Substitutions in a nanobody against a Microbacterium DUF3499 family protein

Target sequence: MRDRLCSKVGCAREATSTLTFDYGDQMAALGPLGRTGDPHAHDLCAIHTERMSVPKGWVVVRHETLRV

Starting nanobody sequence: QVQLVESGGGLVQPGGSLRLSCAASGFTFSNSDMAWFRQAPGKEREGVSWLVSRSGSTTYVDSVKDRFTISRHNANNTVYLQMNMLKPEDTAIYYCAAAVFPDDDDDYSFDFYWGQGTQVTVSS

Modelled complex:
């Protein structure tokens, strides 16, 4: 399985989260890293997941899934 | 300053083609995601096509897949939407959009910009 890397320019850390955008609704969704990459999503490491921000007027929806 | 200038809209018959252009300036084009959206009368704005600049990956909403092609030309800082086999349901205002990510920021932040929109009308 190939590791997915953080999308931040210059970052070589392994991604832990997937960020997707809905620009029409001014929405960003942040959730766990999926098994298959969404080609229009951004993958973020833990550091950039914590430090992610969106423009004024945008909403961030955080999706946390408890694993069994 | 960031500018997005669309062109190429117009009236076309069903089955026809149009190519939309979006000239971008005022930001680092290679570090930005570009997209096309559309809004038909009485409907909410919807995403049409998406281009992730870092990877070059492209995505399309299912209703336009295999008919529309997003591309970019880095030397001219221009994004295109080639629209083939146009149908009346493609009638809408088409918007160019950009998510611009700063290069020298330790955070993962962006600014978002819309173009003014260009009208596409497909009518027999």
């Amino acid at each position: 399985m190939r590791d997915r890397l953080c999308s931040k320019v210059g970052c070589a850390r392994e991604a832990t989260s997937t960020l997707t955008f809905d620009y029409g609704d001014q929405m960003a969704a942040l959730g766990p890293l999926g098994r298959t990459g969404d080609p229009h999503a951004h993958d973020l490491c833990a550091i950039h997941t914590e430090r992610m921000s969106v423009p004024k007027g945008w909403v961030v929806v955080r999706h946390e899934t408890l694993r069994v | 300053q960031v500018q997005l200038v669309e062109s190429g809209g117009g009236l076309v018959q069903p089955g026809g083609s149009l190519r939309l252009s979006c000239a971008a300036s005022g930001f680092t084009f290679s570090n930005s995601d570009m997209a096309w959206f559309r809004q038909a009368p009485g409907k909410e704005r919807e995403g049409v096509s998406w281009l992730v600049s870092r990877s070059g990956s492209t995505t399309y909403v299912d209703s336009v897949k295999d008919r529309f092609t997003i591309s970019r030309h880095n030397a001219n800082n221009t994004v295109y939407l080639q629209m083939n086999m146009l149908k009346p349901e493609d009638t809408a205002i088409y918007y160019c959009a950009a998510a611009v990510f700063p290069d020298d920021d330790d955070d993962y932040s962006f600014d978002f910009y819309w173009g003014q929109g260009t009208q596409v009308t497909v009518s027999s």

The site on the target takes in strand residues Leu19, Phe21, His42 and Leu44, helix residues His48 and Arg51, and loops bearing Ser7 to Val9, Tyr23, Gly24, Pro39 to Ala41, Met52, Ser53, Pro55 and Trp58. Numbering runs sequentially along each chain, without an antibody scheme. All structures and binding effects here come from calculation, not experiment.

Every substitution is in the nanobody. Each mutant is compared with the reference, the best design up to that point. The first reference is the starting nanobody, which has no reliably modelled position on the target.

1. What does F101L do in CDR3? With the starting pose uncertain, Phe101 has no assignable partners. Predicted affinity falls, and the substitution is dropped. The mutant cannot be placed reliably either, so contacts offer no explanation.

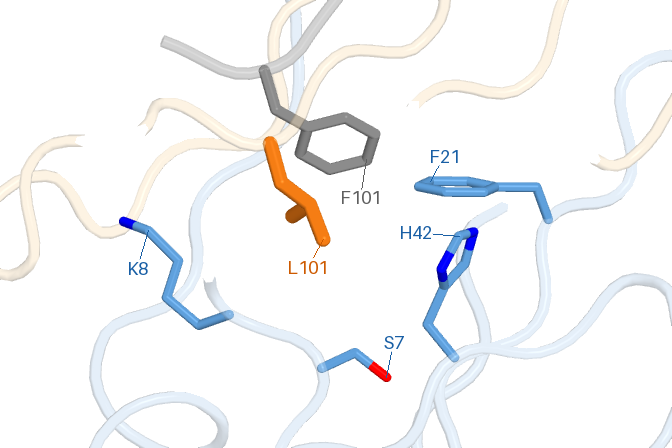
F101L near target Ser7, Lys8, Phe21 and His42, with the old side chain gray, the new one orange and target residues blue. The close-ups each come from a single predicted structure, whose polar contacts are dashed; the text follows the consensus of the predictions, so the two can differ.

2. How does D107L, which removes a negative charge from CDR3, compare? The contacts of Asp107 are likewise unknown. The substitution is predicted to be tolerated, with no real gain, and the reference stays. The pose remains unresolved.

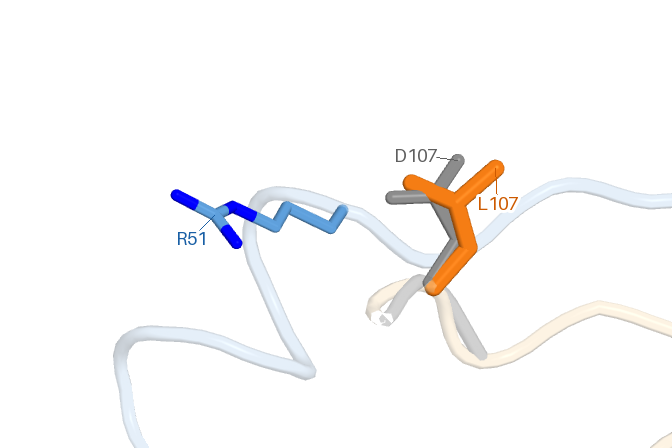
D107L beside target Arg51.

3. What follows from Y108N, which trades a CDR3 ring for a small amide? Tyr108 has no dependable contacts at this stage. The change is predicted to be damaging and is not kept. The ring may matter, but neither design has a pose firm enough to show why.

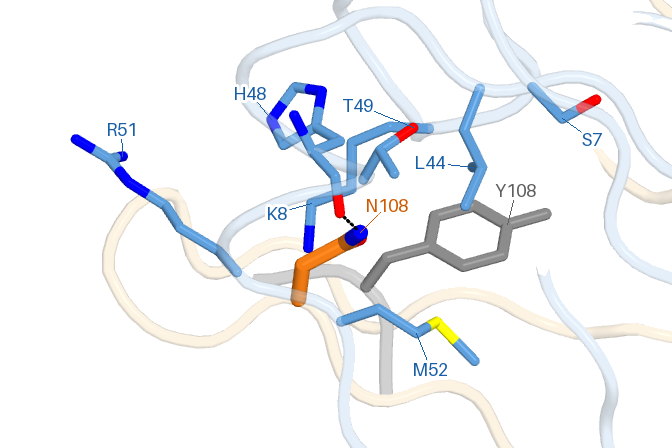
Y108N among target Ser7, Lys8, Leu44, His48, Arg51 and Met52.

4. What is the effect of S57L in CDR2? Ser57 has no established partner. Predicted affinity is essentially unchanged, so the starting design remains the reference. Leu57 does rest against target Pro39 in the model, but that contact brings no evident advantage.

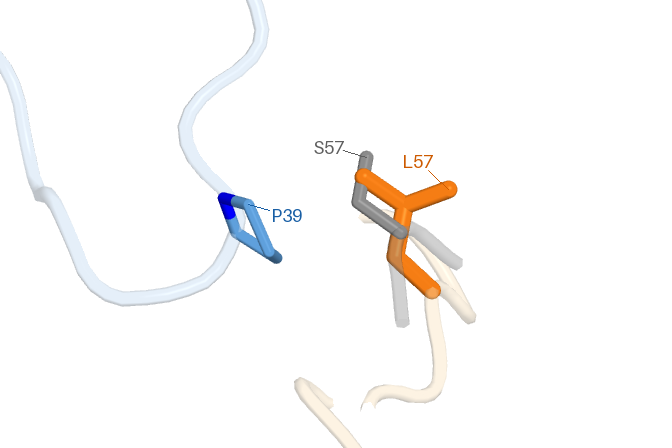
S57L beside target Pro39.

5. What happens when R54V in CDR2 is combined with F112L in CDR3? Neither Arg54 nor Phe112 can be placed against the target. Predicted affinity rises, and this mutant becomes the reference, now with a pose that can be interpreted. Val54 grazes target Ser7 and Ala41, while Leu112 just reaches target Tyr23. Such light contacts explain little. Removing bulk or a positive charge may let the loops settle, but neither substitution can be credited alone.

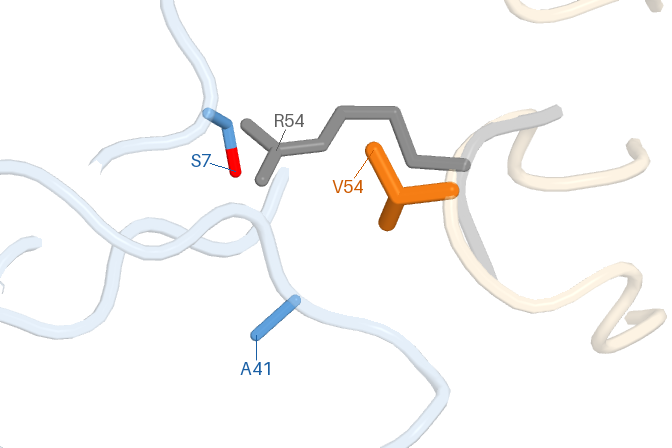
R54V near target Ser7 and Ala41, with the earlier binder overlaid on the mutant's pose.

6. How does the complex respond to D33V in CDR1? In the reference, Asp33 hydrogen-bonds to target Tyr23 and His42 and also lies against Tyr23. Predicted affinity falls steeply, and Asp33 is retained. The mutant has no trustworthy pose. A valine side chain cannot form hydrogen bonds, so the likely cause is the loss of a polar anchor.

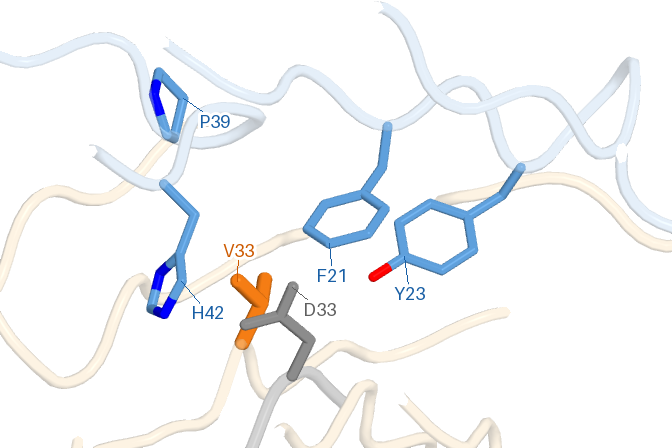
D33V among target Phe21, Tyr23, Pro39 and His42.

7. What does Y108H make of this CDR3 position? Tyr108 now nestles among target Ser7, Lys8, Leu19, His42, Leu44 and Met52. It hydrogen-bonds to His42, and its backbone pairs with that of target Arg51 and Ser53. The substitution is predicted to be damaging and is discarded. The pose becomes uncertain. Histidine is shorter and more polar, and probably neither fills this partly hydrophobic pocket nor reproduces the bond to His42.

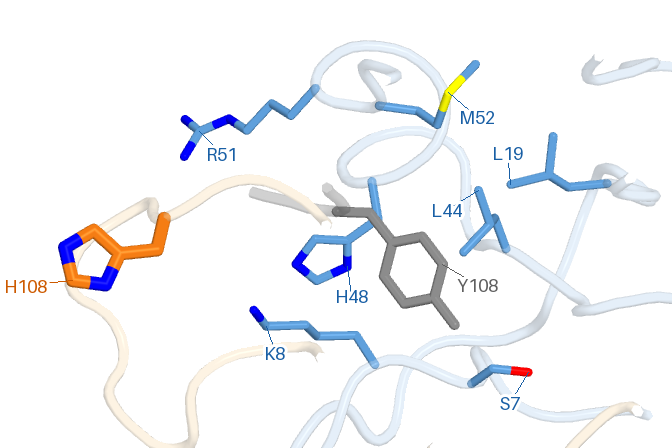
Y108H overlaid on the reference pose, with target Ser7, Lys8, Leu19, Leu44, Arg51 and Met52.

8. What comes of placing threonine in both CDR2 and CDR3, with V54T and Y108T? Val54 only brushes target Ser7 and Ala41, whereas Tyr108 occupies the pocket just described. Predicted affinity drops, leaving the reference as it is. No dependable pose emerges. Losing the tyrosine is a plausible cause, given the results with asparagine and histidine, though V54T may contribute.

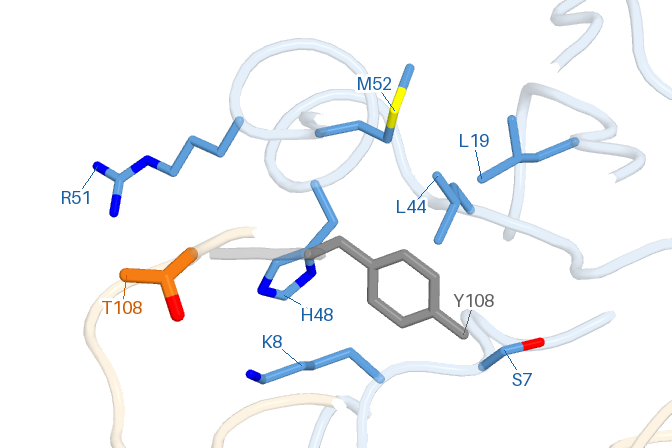
Y108T overlaid on the reference pose, with target Ser7, Lys8, Leu19, Leu44, Arg51 and Met52.

9. How do S57N and F110L act together? Ser57 in CDR2 touches target Pro39 and His40, and Phe110 in CDR3 lies against target Phe21, Tyr23, Pro55 and Trp58. The pair is predicted to be damaging, and neither is kept. Asn57 loses His40. Leu110 loses Tyr23, although it gains a backbone hydrogen bond with target Ser53. Binder Ser55 also lets go of target Pro39. New contacts elsewhere apparently fail to compensate, and either substitution could be responsible.

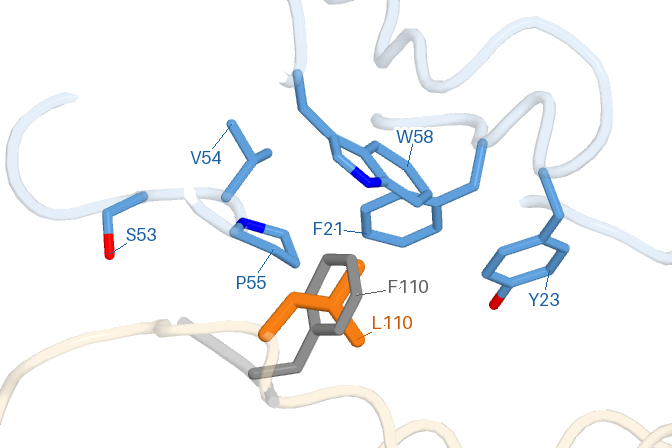
F110L among target Phe21, Tyr23, Ser53, Pro55 and Trp58.

10. What does S57A, the removal of a single hydroxyl, change? Ser57 sits against target Pro39 and His40. The substitution is predicted to be advantageous and joins the reference. Ala57 keeps both contacts, and the backbone of binder Thr58 gains a hydrogen bond to His40. A small nonpolar side chain probably lets CDR2 seat more closely on this target loop.

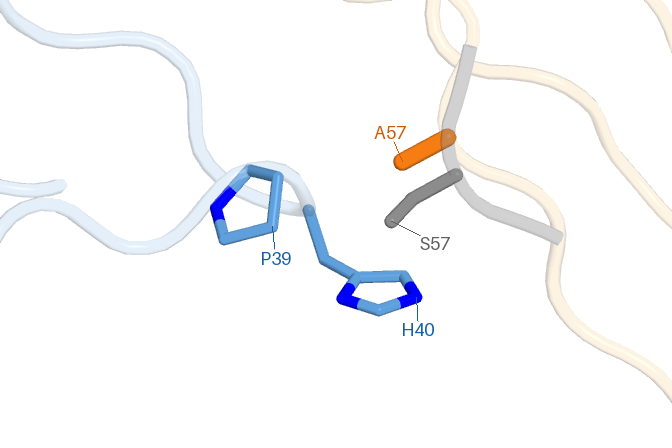
S57A beside target Pro39 and His40.

11. And V52S, nearby in CDR2? Val52 is in contact with target His40. Here predicted affinity falls, so valine stays. Ser52 only skims target Pro39. Binder Trp50 shifts from target Asp22 and Gly24 toward His40, and binder Ser55 loses its hydrogen bond to the Pro39 backbone. The nonpolar bulk of valine seems to help hold the loop in register.

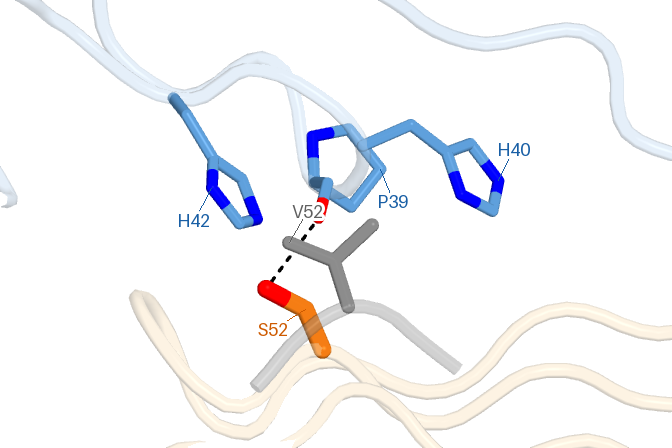
V52S near target Pro39, His40 and His42.

12. What results from F110I, a swap of one hydrophobic side chain for another? Phe110 spans target Phe21, Tyr23, Pro55 and Trp58. The mutant is predicted to bind less well and is set aside. Ile110 gains a backbone bond with target Ser53 but keeps only Phe21 of those partners, and binder Asp103 and Asp105 lose contacts with target Val9 and Lys8. This suggests that the patch needs the breadth of a flat ring as well as hydrophobicity.

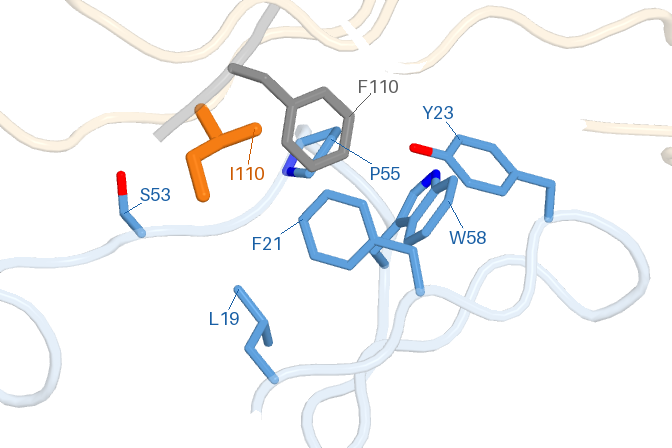
F110I among target Leu19, Phe21, Tyr23, Pro55 and Trp58.

13. What do two histidines in CDR3, D106H and F110H, bring? Asp106 rests on target Arg51, and Phe110 covers its largely aromatic patch. Together they are predicted to be damaging, and the reference stands. His106 makes only glancing contact with target His48 and Arg51, while His110 keeps Phe21 and Pro55 but loses Tyr23 and Trp58. Salt bridges from binder Asp105 to target Lys8 and from binder Asp107 to Arg51 disappear too. Both the lost charge and the smaller, more polar ring may count.

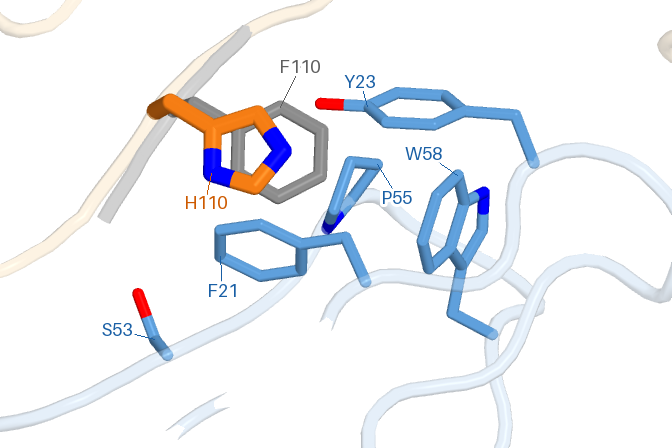
F110H among target Phe21, Tyr23, Pro55 and Trp58.

14. What is the joint effect of W50L in CDR2 with F101G and P102L in CDR3? Trp50 lies along target Asp22, Tyr23 and Gly24, Phe101 touches target Phe21 and His42, and the Pro102 backbone hydrogen-bonds to target Lys8. Predicted affinity rises, and all three enter the reference. Leu50 keeps only Tyr23, Gly101 has no lasting contact, and Leu102 preserves the backbone bond. Binder Phe37, in the framework, now reaches target Gly24, and binder Val54 settles on Ser7 and His42, although the Asp105 and Asp107 salt bridges are lost. Less bulk and a more flexible CDR3 may allow a closer fit, but the individual contributions are unknown.

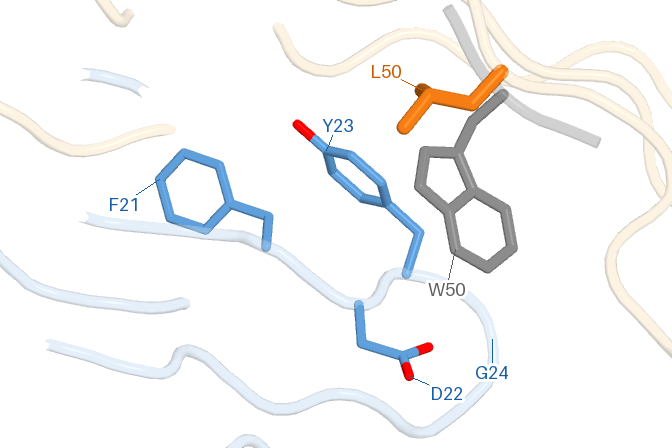
W50L beside target Phe21, Asp22, Tyr23 and Gly24.

15. How does CDR3 take L102I with F110L? Leu102 bonds to target Lys8 through its backbone, and Phe110 still covers Phe21, Tyr23, Pro55 and Trp58. This combination is predicted to be severely damaging and is rejected. The mutant can no longer be positioned with confidence. Losing the ring fits the earlier results at position 110, and isoleucine, which branches close to the backbone, may also strain the loop.

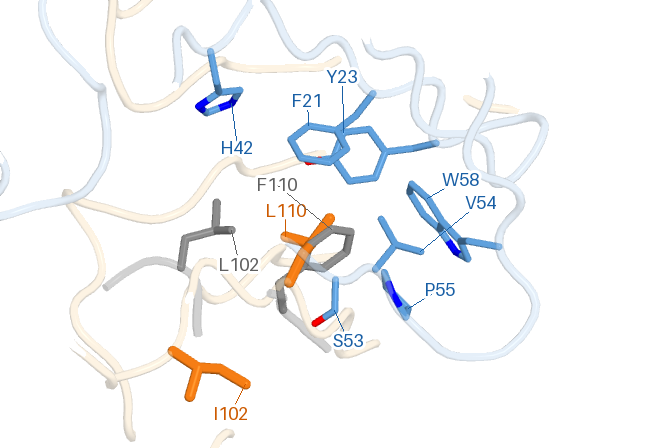
F110L and L102I, with target Phe21, Tyr23, His42, Pro55 and Trp58.

16. What about D33N, which keeps the shape of the CDR1 side chain but removes its charge? Asp33 hydrogen-bonds to target Tyr23 and His42. Predicted affinity falls sharply, and the reference is unchanged. As with valine, the pose becomes unreliable. Asparagine replaces an accepting oxygen with a donor group, so the site appears to need the carboxylate itself, for its charge or its bonding pattern.

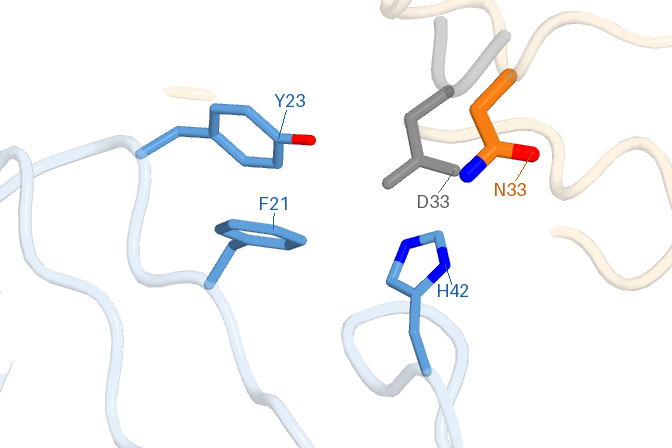
D33N beside target Phe21, Tyr23 and His42.

17. Where do V52Y, L102D and D106L lead? Val52 touches target His40, and the Leu102 backbone bonds to target Lys8. Asp106 now hydrogen-bonds to target His48 and holds Arg51 through a salt bridge and a backbone bond. The trio is predicted to be highly damaging and is not adopted. Tyr52 and Asp102 keep their predecessors' contacts, but Leu106 merely brushes target Ile47, His48 and Arg51. Binder Asp107 picks up a salt bridge to Arg51, while binder Val54 and Thr58 lose their hold on the target. Lost polar bonds on the helix and crowding in CDR2 are both plausible causes.

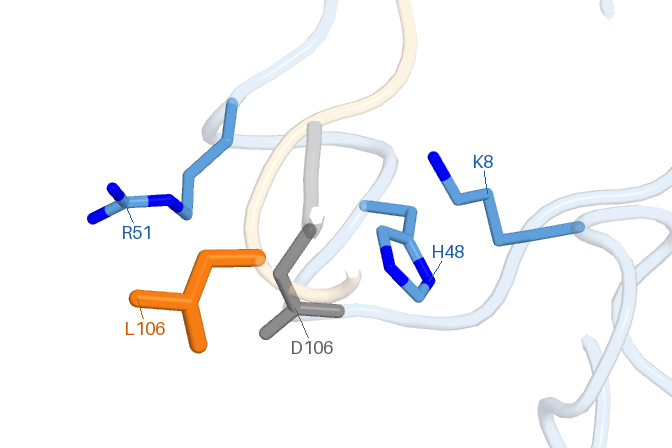
D106L near target Lys8, His48 and Arg51.

The best design overall is mutant 14, carrying W50L, R54V, S57A, F101G, P102L and F112L. It is predicted to bind far better than the starting nanobody, with moderate confidence in the modelled interface.

Final nanobody sequence: QVQLVESGGGLVQPGGSLRLSCAASGFTFSNSDMAWFRQAPGKEREGVSLLVSVSGATTYVDSVKDRFTISRHNANNTVYLQMNMLKPEDTAIYYCAAAVGLDDDDDYSFDLYWGQGTQVTVSS

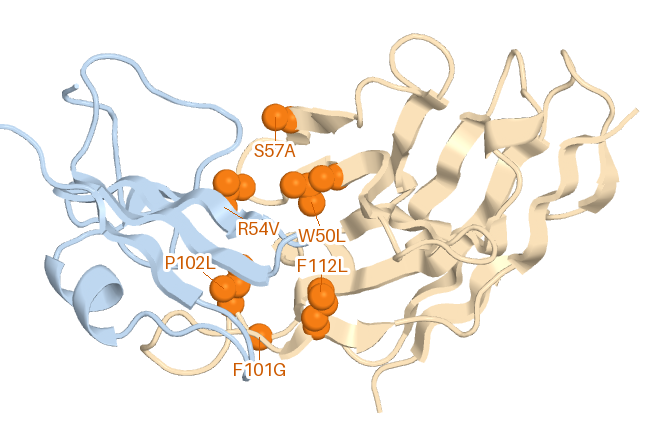
The final complex, with the target pale blue, the binder pale orange and side chains that differ from the start as orange spheres.

The predictions favor a binder with three main anchors: a carboxylate at position 33 for target Tyr23 and His42, a tyrosine at 108 for the pocket around Leu19, Leu44 and Met52, and a phenylalanine at 110 across Phe21, Tyr23, Pro55 and Trp58. In CDR2, they favor compact nonpolar side chains, with Val52 and Ala57 against the target's Pro39–His40 loop. The CDR3 backbone holds target Lys8, and binder Asp106 suits His48 and Arg51, although it is never changed alone. Leu50, Val54, Gly101, Leu102 and Leu112 are likewise supported only in combination. The predictions argue against neutralizing position 33, putting serine at 52, or replacing the rings at 108 and 110 with smaller or more polar side chains.